The binder, an antibody Fv, covered a surface of a bacterial DUF503 domain-containing protein made up of strands, one side of a helix and the adjoining loops. Statements about binding are predictions from modelled interfaces, and neither structures nor outcomes were measured.

Target sequence: MLIGILTVELFIPDSRSLKDKRAVVKGLKERLRHRFNVSVVETNYHELWQRTEIKFLMGGMSKKLLDSTFDSIVSFIANANNGSILGDYFIEVI

Starting design: VH: QVKLVESGGGVVQPGRSLRLSCEASGFTFDVGPDHWVRQAPGKGLEWVAVIDYSGKVKYYADSVKGRFTISRDNSKNTVFMQMDSLRAEDTAVYYCHRREYDRGEYFDYWGQGTLVTVSS VL: DIQMTQSPSTLSASVGDRVTITCRASQSVYNNLAWYQQKAGKAPKLLIYKKPPLISGVPSRFSGSGSETDFTLTISSLQPDDVATYYCQQHHLAIYTFGQGTKVEIK

Backbone model:
């Protein structure tokens, strides 16, 4: 079994409070959990209003399938139209 | 081979308009944002604007807010910047810039730049 | 906006010298700092981004250090090909900003 980890950084430039950021992040996490079989965790920048890091974890038997799923997650985030801008992301398979 | 090509620069009088284009080709997969960065002659790099892949989330440097509009047409792989009410201070080489992730590596792409000269 | 202040503005050194350029951010940018090289008439080229070796084709004599507000680019042994202007760039915010540049020359 392989373990896939996708790390995604997001900017929320219009966020004026932690409450504003949390609303964006919560909404995004809910939409992603609904569409993909992944664990979703905010892993950095909890104190910042306009930036977050989110990690996605899933198990699988195929690196190709893990990579394809993570590409779909990234595309979903890039088109979320929720005021966020996609930052850097990277994929690890263990 | 990924390539960014800017066009639309030229010489114009203050108060006039120009429209810049940045055409992208050769991308494998990445849906990251696109930026415009400018450099006045003999000066440093100045960020100007960003647009997300959806085309709906946009931000501008304070120096250009209300005068410049960034947009994109994903069917043409092209990002645009409409520059209205041009000022002498807008004279610069304008670059489009994006960073992409592909299979464990980051790739940093800049166009060759297009010169905008605003003078009487 | 996060202001980035580079030092020195101009640096003149001999081939083989160790060269250091500093960059200070007006607020913490964590480790979200990049270094660019720009040669005359060319677009900027990325040298250092987050973790080496994410950028291929960059000579090993280039290294970046620092965090939070204080960052350094080091060229361990200056070469003629390194004559350029160097910029730091914070990418902590979506609105990224550059330092004013450091011009490196050979005596």
């Amino acid at each position: 079994m392989l373990i896939g980890i996708l790390t995604v950084e997001l900017f929320i430039p219009d966020s004026r409070s932690l409450k504003d950021k949390r609303a964006v992040v919560k909404g995004l996490k809910e939409r992603l959990r609904h569409r993909f079989n992944v664990s979703v965790v905010e892993t950095n920048y909890h104190e910042l209003w306009q930036r977050t890091e989110i990690k996605f974890l899933m198990g699988g038997m195929s690196k190709k399938l893990l990579d394809s799923t993570f590409d779909s997650i990234v595309s979903f985030i890039a088109n979320a139209n929720n005021g966020s801008i996609l930052g850097d992301y990277f994929i690890e398979v263990i | 081979q990924v390539k960014l090509v800017e066009s639309g620069g030229g010489v114009v009088q203050p108060g006039r308009s120009l429209r810049l284009s940045c055409e992208a080709s050769g991308f494998t997969f990445d849906v990251g944002p696109d930026h415009w960065v400018r450099q006045a002659p003999g000066k440093g790099l100045e960020w100007v604007a960003v647009i997300d892949y959806s085309g709906k989330v946009k931000y501008y440097a304070d120096s250009v807010k209300g005068r410049f509009t960034i947009s994109r047409d994903n069917s043409k792989n092209t990002v645009f910047m409409q520059m209205d009410s041009l000022r002498a201070e807008d004279t610069a080489v304008y670059y489009c810039h994006r960073r992409e992730y592909d299979r464990g590596e980051y790739f940093d792409y800049w166009g060759q730049g297009t010169l905008v000269t605003v003078s009487s | 906006d996060i202001q980035m202040t580079q030092s020195p503005s101009t640096l003149s050194a001999s081939v083989g010298d160790r060269v250091t350029i500093t960059c200070r951010a007006s607020q913490s940018v964590y480790n979200n700092l990049a270094w660019y090289q720009q040669k005359a008439g060319k677009a900027p080229k990325l040298l250092i981004y987050k973790k080496p070796p994410l950028i291929s084709g960059v000579p090993s004599r280039f290294s970046g250090s620092g965090s939070e507000t204080d960052f350094t680019l080091t060229i361990s042994s200056l070469q003629p090909d390194d004559v350029a202007t160097y910029y730091c760039q914070q990418h902590h915010l979506a609105i990224y900003t550059f330092g004013q540049g450091t011009k490196v020359e050979i005596k």

Heavy- and light-chain residues carry the prefixes H: and L:, and target residues have none. Numbering is sequential along each chain rather than by an antibody scheme. In the starting model, the heavy chain lay against the helix from Asp71 to Asn79, the stretch from Asn81 to Ile91, and Pro13 and Asp14. The light chain met Glu9, Phe11, Asp88 and the segment from Tyr45 to Arg51. Each design was made from, and compared with, the best so far, termed the parent sequence.

In design 1, which combined H:Y53F and L:Y49H, predicted binding was essentially unaffected. H:Phe53 rested against Asn79 as the tyrosine had, suggesting that the hydroxyl was dispensable. At framework position L:49, histidine preserved the hydrogen bond to Asp88 but gave up the packing, while H:Arg99 gained a salt bridge to that aspartate. The parent sequence was retained.

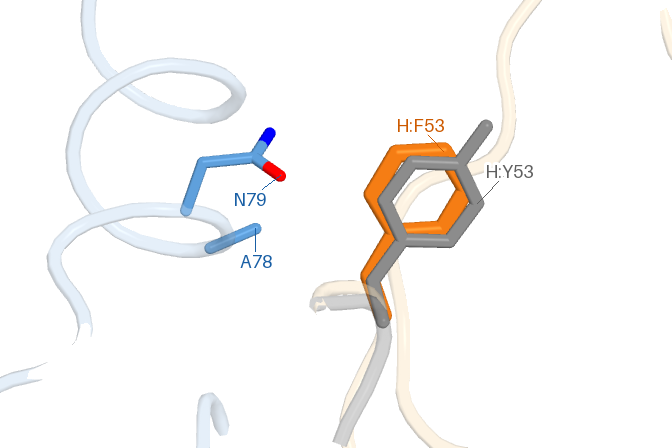
H:Y53F beside Ala78 and Asn79, with the old side chain in gray, the new one in orange and target residues in blue. Here and below, any dashes link polar atoms that lie close in one sampled model; only those that persist from model to model count as bonds in the text.

Under H:Y59R and L:N32R, predicted binding was severely impaired. H:Tyr59 had lain against Pro13, Asp14 and Ile85 and hydrogen-bonded to Asp14, while L:Asn32 had hydrogen-bonded to Tyr45 and Arg51. The variant could not be placed reliably on the target and was dropped. A long cation facing Arg51 was a plausible cause, although the pair did not isolate it.

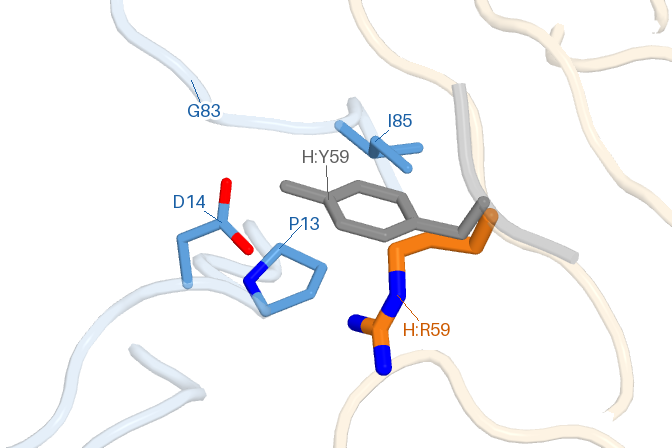
H:Y59R overlaid on the parent pose, with Pro13, Asp14, Gly83 and Ile85.

For this binder, L:H91Y with L:A94L was predicted to hinder binding greatly. L:Tyr91 kept the backbone hydrogen bond to Arg51, and L:Leu94 reached beyond Phe11 to Ile85. However, H:Val57 and H:Tyr59 both lost Ile85, and H:Tyr59 no longer packed against Asp14. The added bulk may have displaced CDR-H2, and neither mutation was kept.

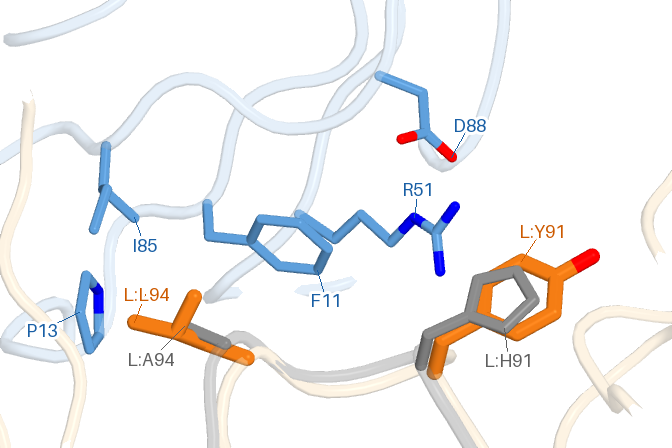
L:A94L and L:H91Y with Phe11, Pro13, Arg51, Ile85 and Asp88.

With H:V57N, the modelled hold on the target loosened sharply. The valine in CDR-H2 had sat against Gly83 and Ile85, and its replacement left no dependable pose. A polar amide probably suited this nonpolar patch poorly, since burying it costs water contacts that an isoleucine side chain cannot replace. Valine stayed.

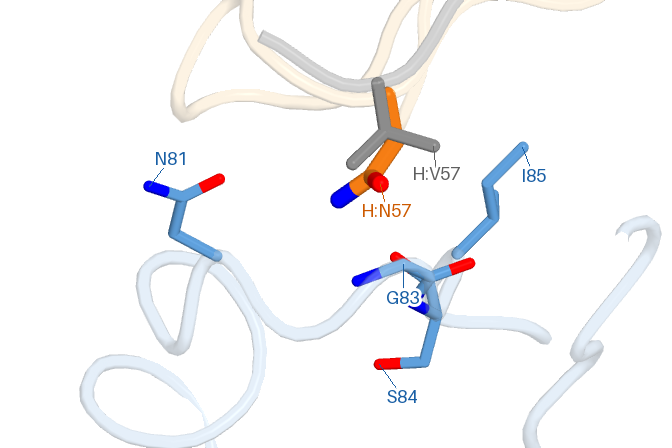
H:V57N superposed on the parent pose, near Asn81, Gly83, Ser84 and Ile85.

When H:F29V was paired with H:Y101F, predicted binding suffered. H:Phe29 in CDR-H1 had lain against Asp71, whereas the shorter valine made no lasting contact. In CDR-H3, H:Phe101 still met Tyr89 and Phe90 but lacked the hydroxyl to bond with the Ile91 backbone. Either loss could have contributed, and the design was set aside.

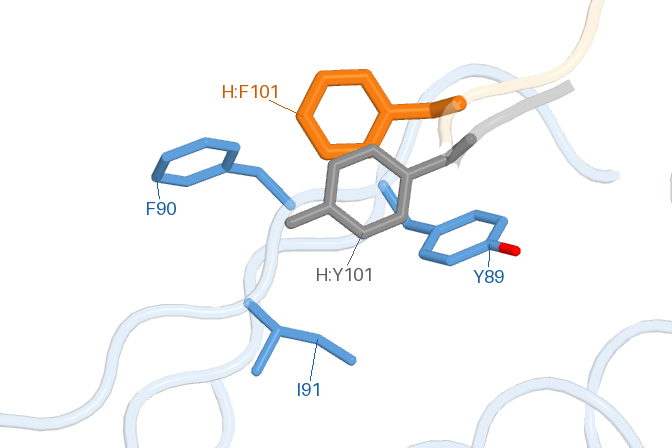
H:Y101F with Tyr89, Phe90 and Ile91.

Predicted binding under H:F29R and H:Y59R was preserved. H:Arg29 formed a salt bridge with Asp71 and a hydrogen bond to Tyr89. H:Arg59 kept Pro13 and formed a salt bridge with Asp14, but no longer reached Ile85. The ion pairs apparently offset the lost aromatic packing, and the tolerance of H:Arg59 here pointed to L:N32R as the likelier liability in design 2. The parent sequence stood.

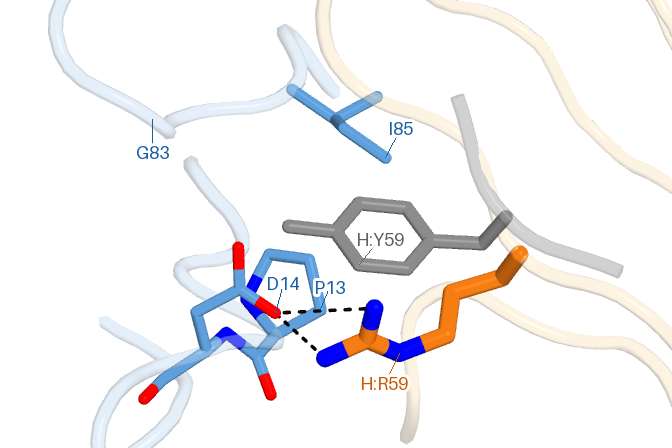
H:Y59R with Pro13, Asp14, Gly83 and Ile85.

L:K50A was predicted to hinder binding severely. This CDR-L2 lysine had formed salt bridges with Glu9 and Asp88, and without it no convincing complex emerged. Pairing with these acidic strand residues seemed to outweigh any repulsion from nearby Arg51, so lysine was retained.

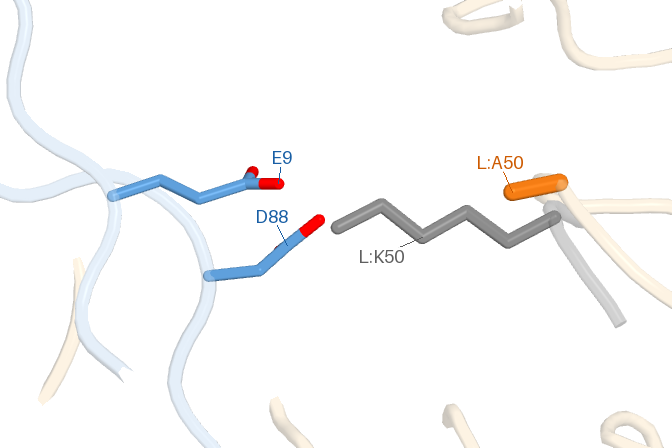
L:K50A placed on the parent pose, with Glu9 and Asp88.

With H:D30F, the predicted hold tightened. Neither aspartate nor phenylalanine at this CDR-H1 position touched the target consistently, so the contacts did not explain the gain. An effect on loop shape, or the removal of a negative charge facing an acidic surface, remained conjecture. This design became the parent sequence.

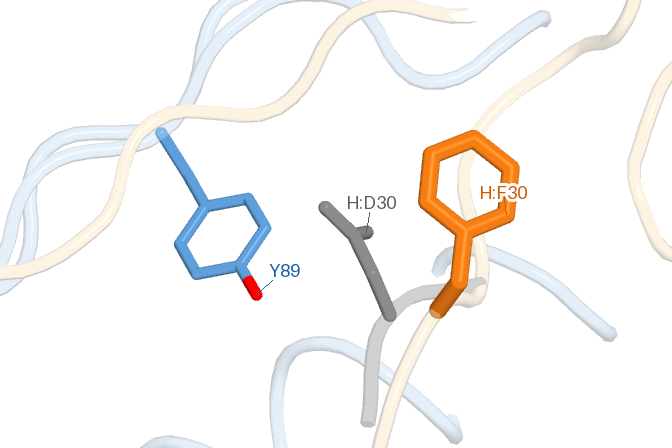
H:D30F and the target's Tyr89.

On combining H:F29V with H:Y101E, predicted binding suffered heavily. H:Val29 again failed to reach Asp71, and H:Glu101 touched Phe90 but not Tyr89. Elsewhere, despite some new packing, H:Tyr59 lost Ile85 and its hydrogen bond to Asp14, and L:Tyr30 lost Leu48. The drop exceeded that in design 5, suggesting that a carboxylate suited this aromatic patch less than phenylalanine, although the parent sequences differed. The pair was discarded.

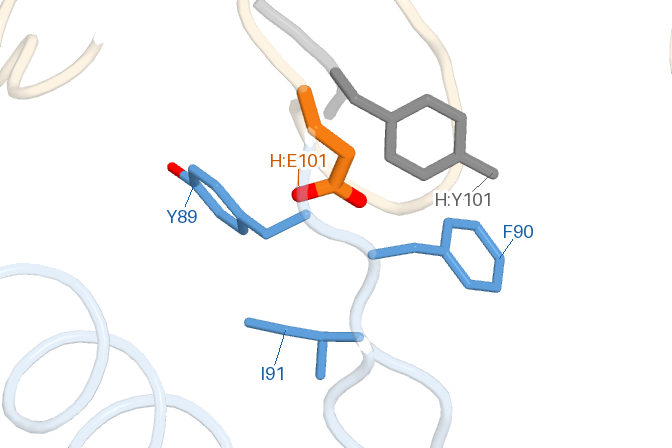
H:Y101E with Tyr89, Phe90 and Ile91.

Under H:P33M, modelled binding was strongly impaired. The proline had rested on Ile85, whereas methionine extended to Phe11 and Gly87. Meanwhile H:Tyr53 lost Ala78, H:Val57 lost Gly83 and H:Tyr59 lost Ile85. The longer side chain appeared to shift the heavy chain out of its close fit, and proline was kept.

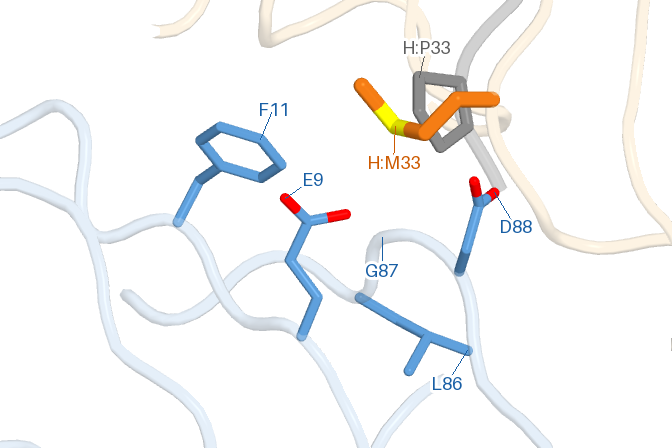
H:P33M with Glu9, Phe11, Leu86, Gly87 and Asp88, the earlier binder being overlaid on the new pose.

For this binder, H:D52E with H:V57I was expected to hinder binding. Both CDR-H2 residues kept their partners, Ile85 for H:Glu52 and Gly83 and Ile85 for H:Ile57, and H:Lys56 gained contact with Asn81. The contacts thus offered no clear explanation, although lengthening both side chains may have crowded Ile85. Neither was carried forward.

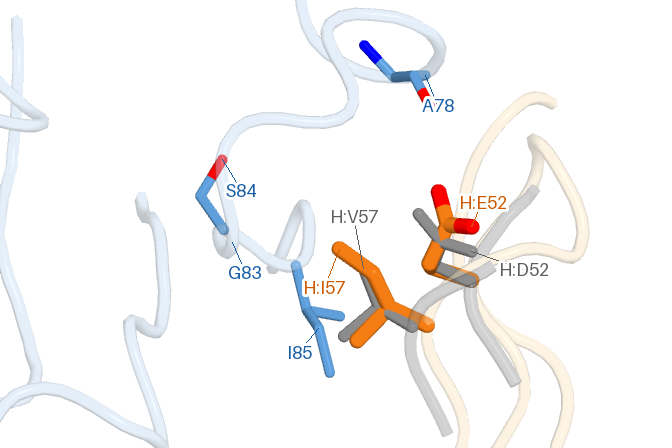
H:V57I and H:D52E with Ala78, Gly83, Ser84 and Ile85.

With H:Y53N and L:H91D, the computed hold was about the same. H:Asn53 stayed against Ala78 and Asn79 and added a hydrogen bond to the latter, as did H:Ser54 through a backbone interaction. L:Asp91 retained the backbone bond to Arg51. These gains may have been offset as H:Asp52 left Ile85, H:Tyr59 lost its bond to Asp14 and L:Tyr49 stopped packing against Asp88. The parent sequence was unchanged.

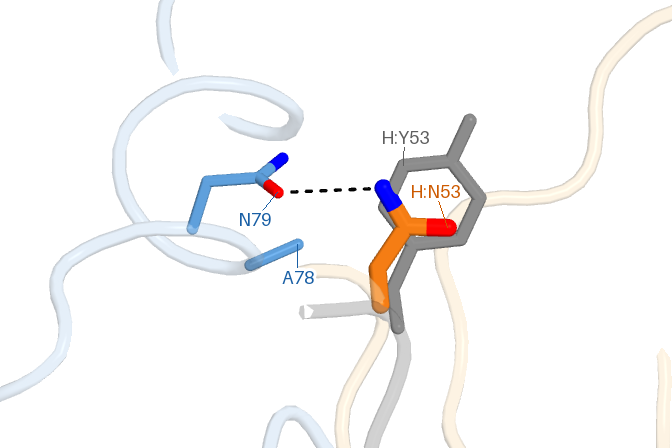
H:Y53N with Ala78 and Asn79.

In the case of H:K56N with L:H92L, predicted binding improved. H:Lys56 had only grazed Asn81, whereas asparagine lay against it and formed a hydrogen bond, as paired amides readily do. In CDR-L3, L:Leu92 kept the backbone bond to Arg51 and added nonpolar contact with Tyr45 and Leu48. H:Tyr101 and H:Tyr106 also regained hydrogen bonds to the backbones of Ile91 and Tyr89, respectively. The contributions could not be separated, and both mutations entered the parent sequence.

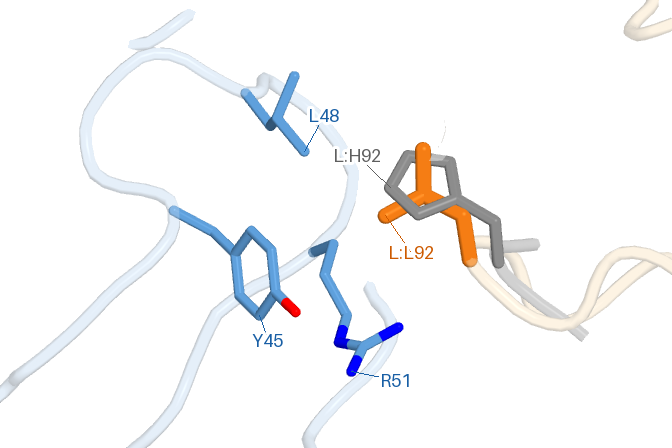
L:H92L with Tyr45, Leu48 and Arg51.

Binding under H:Y101R was predicted to be preserved. Arginine kept contact with Phe90 but gave up Tyr89 and the Ile91 hydrogen bond, and H:Tyr106 lost its bond to Tyr89. Those bonds therefore seemed dispensable, casting more suspicion on H:F29V in design 5. Arginine can lie flat against an aromatic ring, which may explain its tolerance. Tyrosine remained.

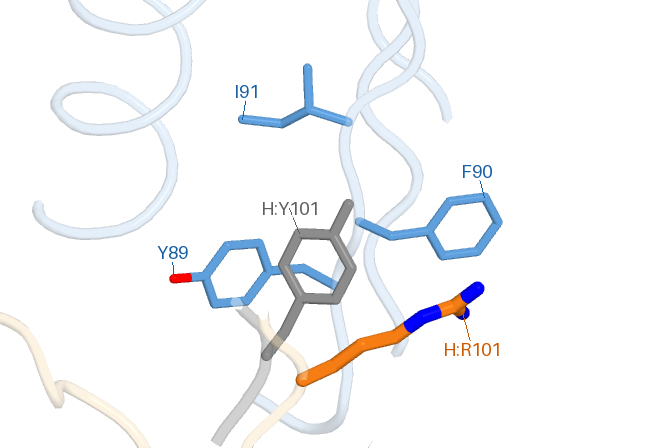
H:Y101R with Tyr89, Phe90 and Ile91.

H:N56D with L:Y49W was binding-neutral in the prediction. H:Asp56 touched Asn81 without the hydrogen bond, and L:Trp49 only brushed Asp88, to which the tyrosine had bonded. H:Phe29 lost Asp71, and H:Tyr101 lost Tyr89 and its Ile91 bond. Why these losses cost so little was unclear, but neither mutated residue's hydrogen bond appeared essential. The pair was not adopted.

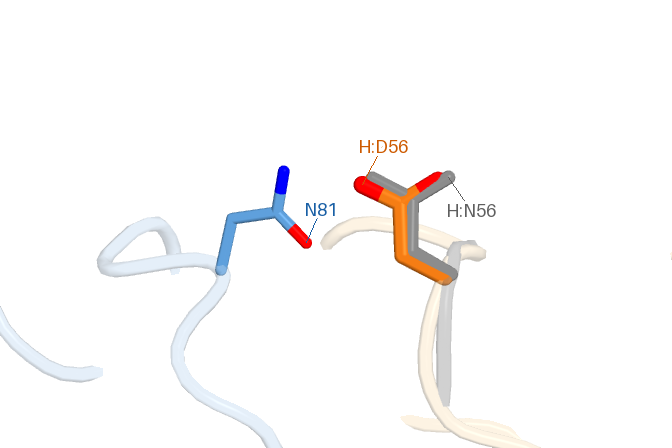
H:N56D beside Asn81.

With H:S54T and H:Y59I, the modelled hold tightened. H:Ser54 had made only glancing contact with Ala78 and Asn79, whereas threonine, with its extra methyl, settled against Asn79. H:Tyr59 by then contacted only Pro13, a nonpolar partner that isoleucine retained. H:Phe29 gained Ser75 and L:Leu93 gained Gln50, while H:Asn56 and L:Leu92 lost packing against Asn81 and Tyr45, respectively. The benefit could not be assigned to either mutation, and both joined the parent sequence.

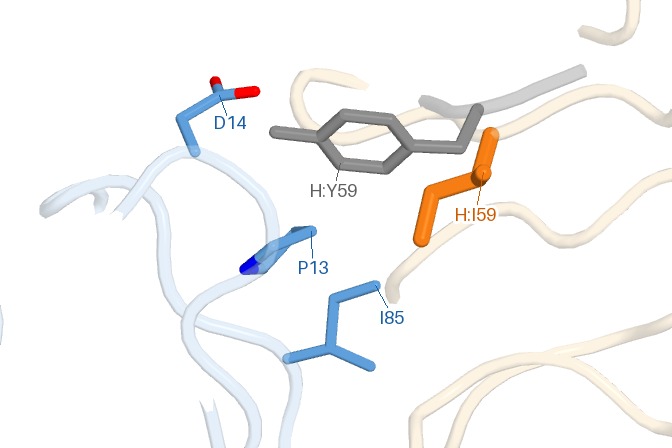
H:Y59I with Pro13, Asp14 and Ile85.

For H:T54I with L:Y30F, predicted binding was largely unaffected. H:Ile54 reached Asn81 as well as Asn79, and L:Leu92 recovered Tyr45. In CDR-L1, L:Phe30 kept the ring contacts with Tyr45 and Leu48 but could not hydrogen-bond to Glu47. Extra packing may have balanced the lost bond, and the parent sequence was retained.

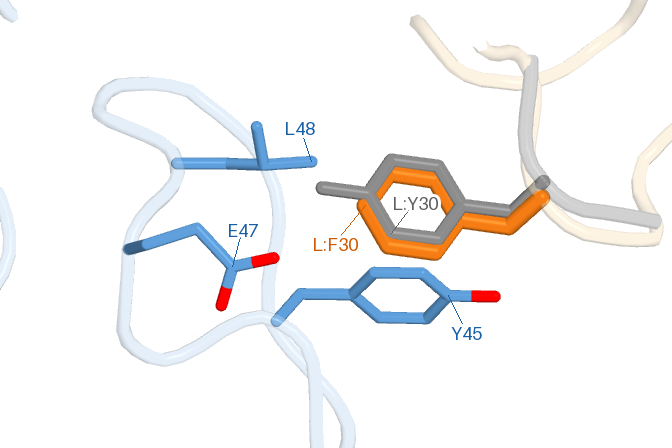
L:Y30F with Tyr45, Glu47 and Leu48.

Under H:Y101W, computed binding was preserved. The indole lay against Tyr89 and Phe90 but lost both the packing and the hydrogen bond at Ile91. As with arginine, a large side chain with a flat group appeared sufficient, and the mutation was not adopted.

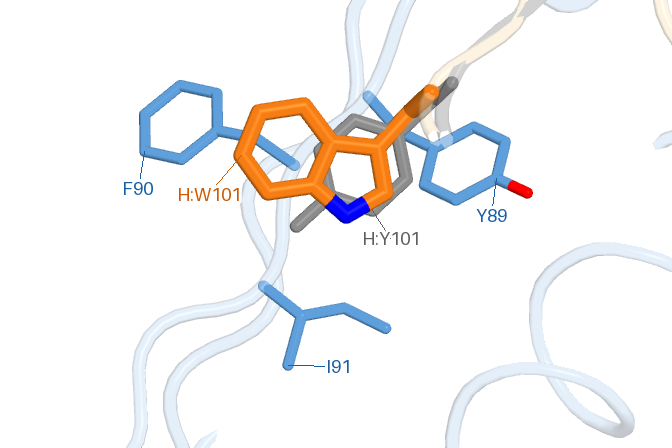
H:Y101W with Tyr89, Phe90 and Ile91.

The best design overall was design 16, carrying H:D30F, H:S54T, H:K56N, H:Y59I and L:H92L. Its interface was modelled with confidence, and it was predicted to bind far better than the starting design.

Final design: VH: QVKLVESGGGVVQPGRSLRLSCEASGFTFFVGPDHWVRQAPGKGLEWVAVIDYTGNVKIYADSVKGRFTISRDNSKNTVFMQMDSLRAEDTAVYYCHRREYDRGEYFDYWGQGTLVTVSS VL: DIQMTQSPSTLSASVGDRVTITCRASQSVYNNLAWYQQKAGKAPKLLIYKKPPLISGVPSRFSGSGSETDFTLTISSLQPDDVATYYCQQHLLAIYTFGQGTKVEIK

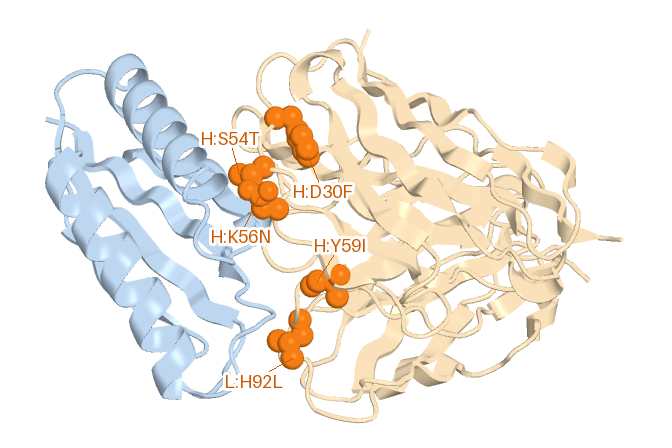
The final complex, with the target in pale blue, the binder in pale orange and side chains differing from the start as orange spheres.

Taken together, the predictions favored a cation at L:50 for the acidic patch of Glu9 and Asp88, and compact nonpolar residues at H:33 and H:57 against Ile85. Single mutations supported each of these preferences. Phenylalanine at H:30 was also favored on its own, for reasons the contacts left open. On evidence from paired mutations, the models preferred leucine at L:92 beside Leu48, asparagine at H:56 facing Asn81, threonine at H:54 against Asn79 and isoleucine at H:59 against Pro13. They accepted tyrosine, tryptophan or arginine at H:101 over Phe90, and a long side chain at H:29 able to reach Asp71, while H:53 and L:49 tolerated varied residues.

The predictions argued against removing the L:50 lysine, placing a polar amide at H:57 or putting a long side chain at H:33. Less certainly, because these mutations came in pairs, they disfavored arginine at L:32 near Arg51, valine at H:29, glutamate at H:101, and added bulk at H:52 with H:57 or at L:91 with L:94. Overall, they favored preserving the charge pairing and the close fit around Ile85 while refining the packing around them.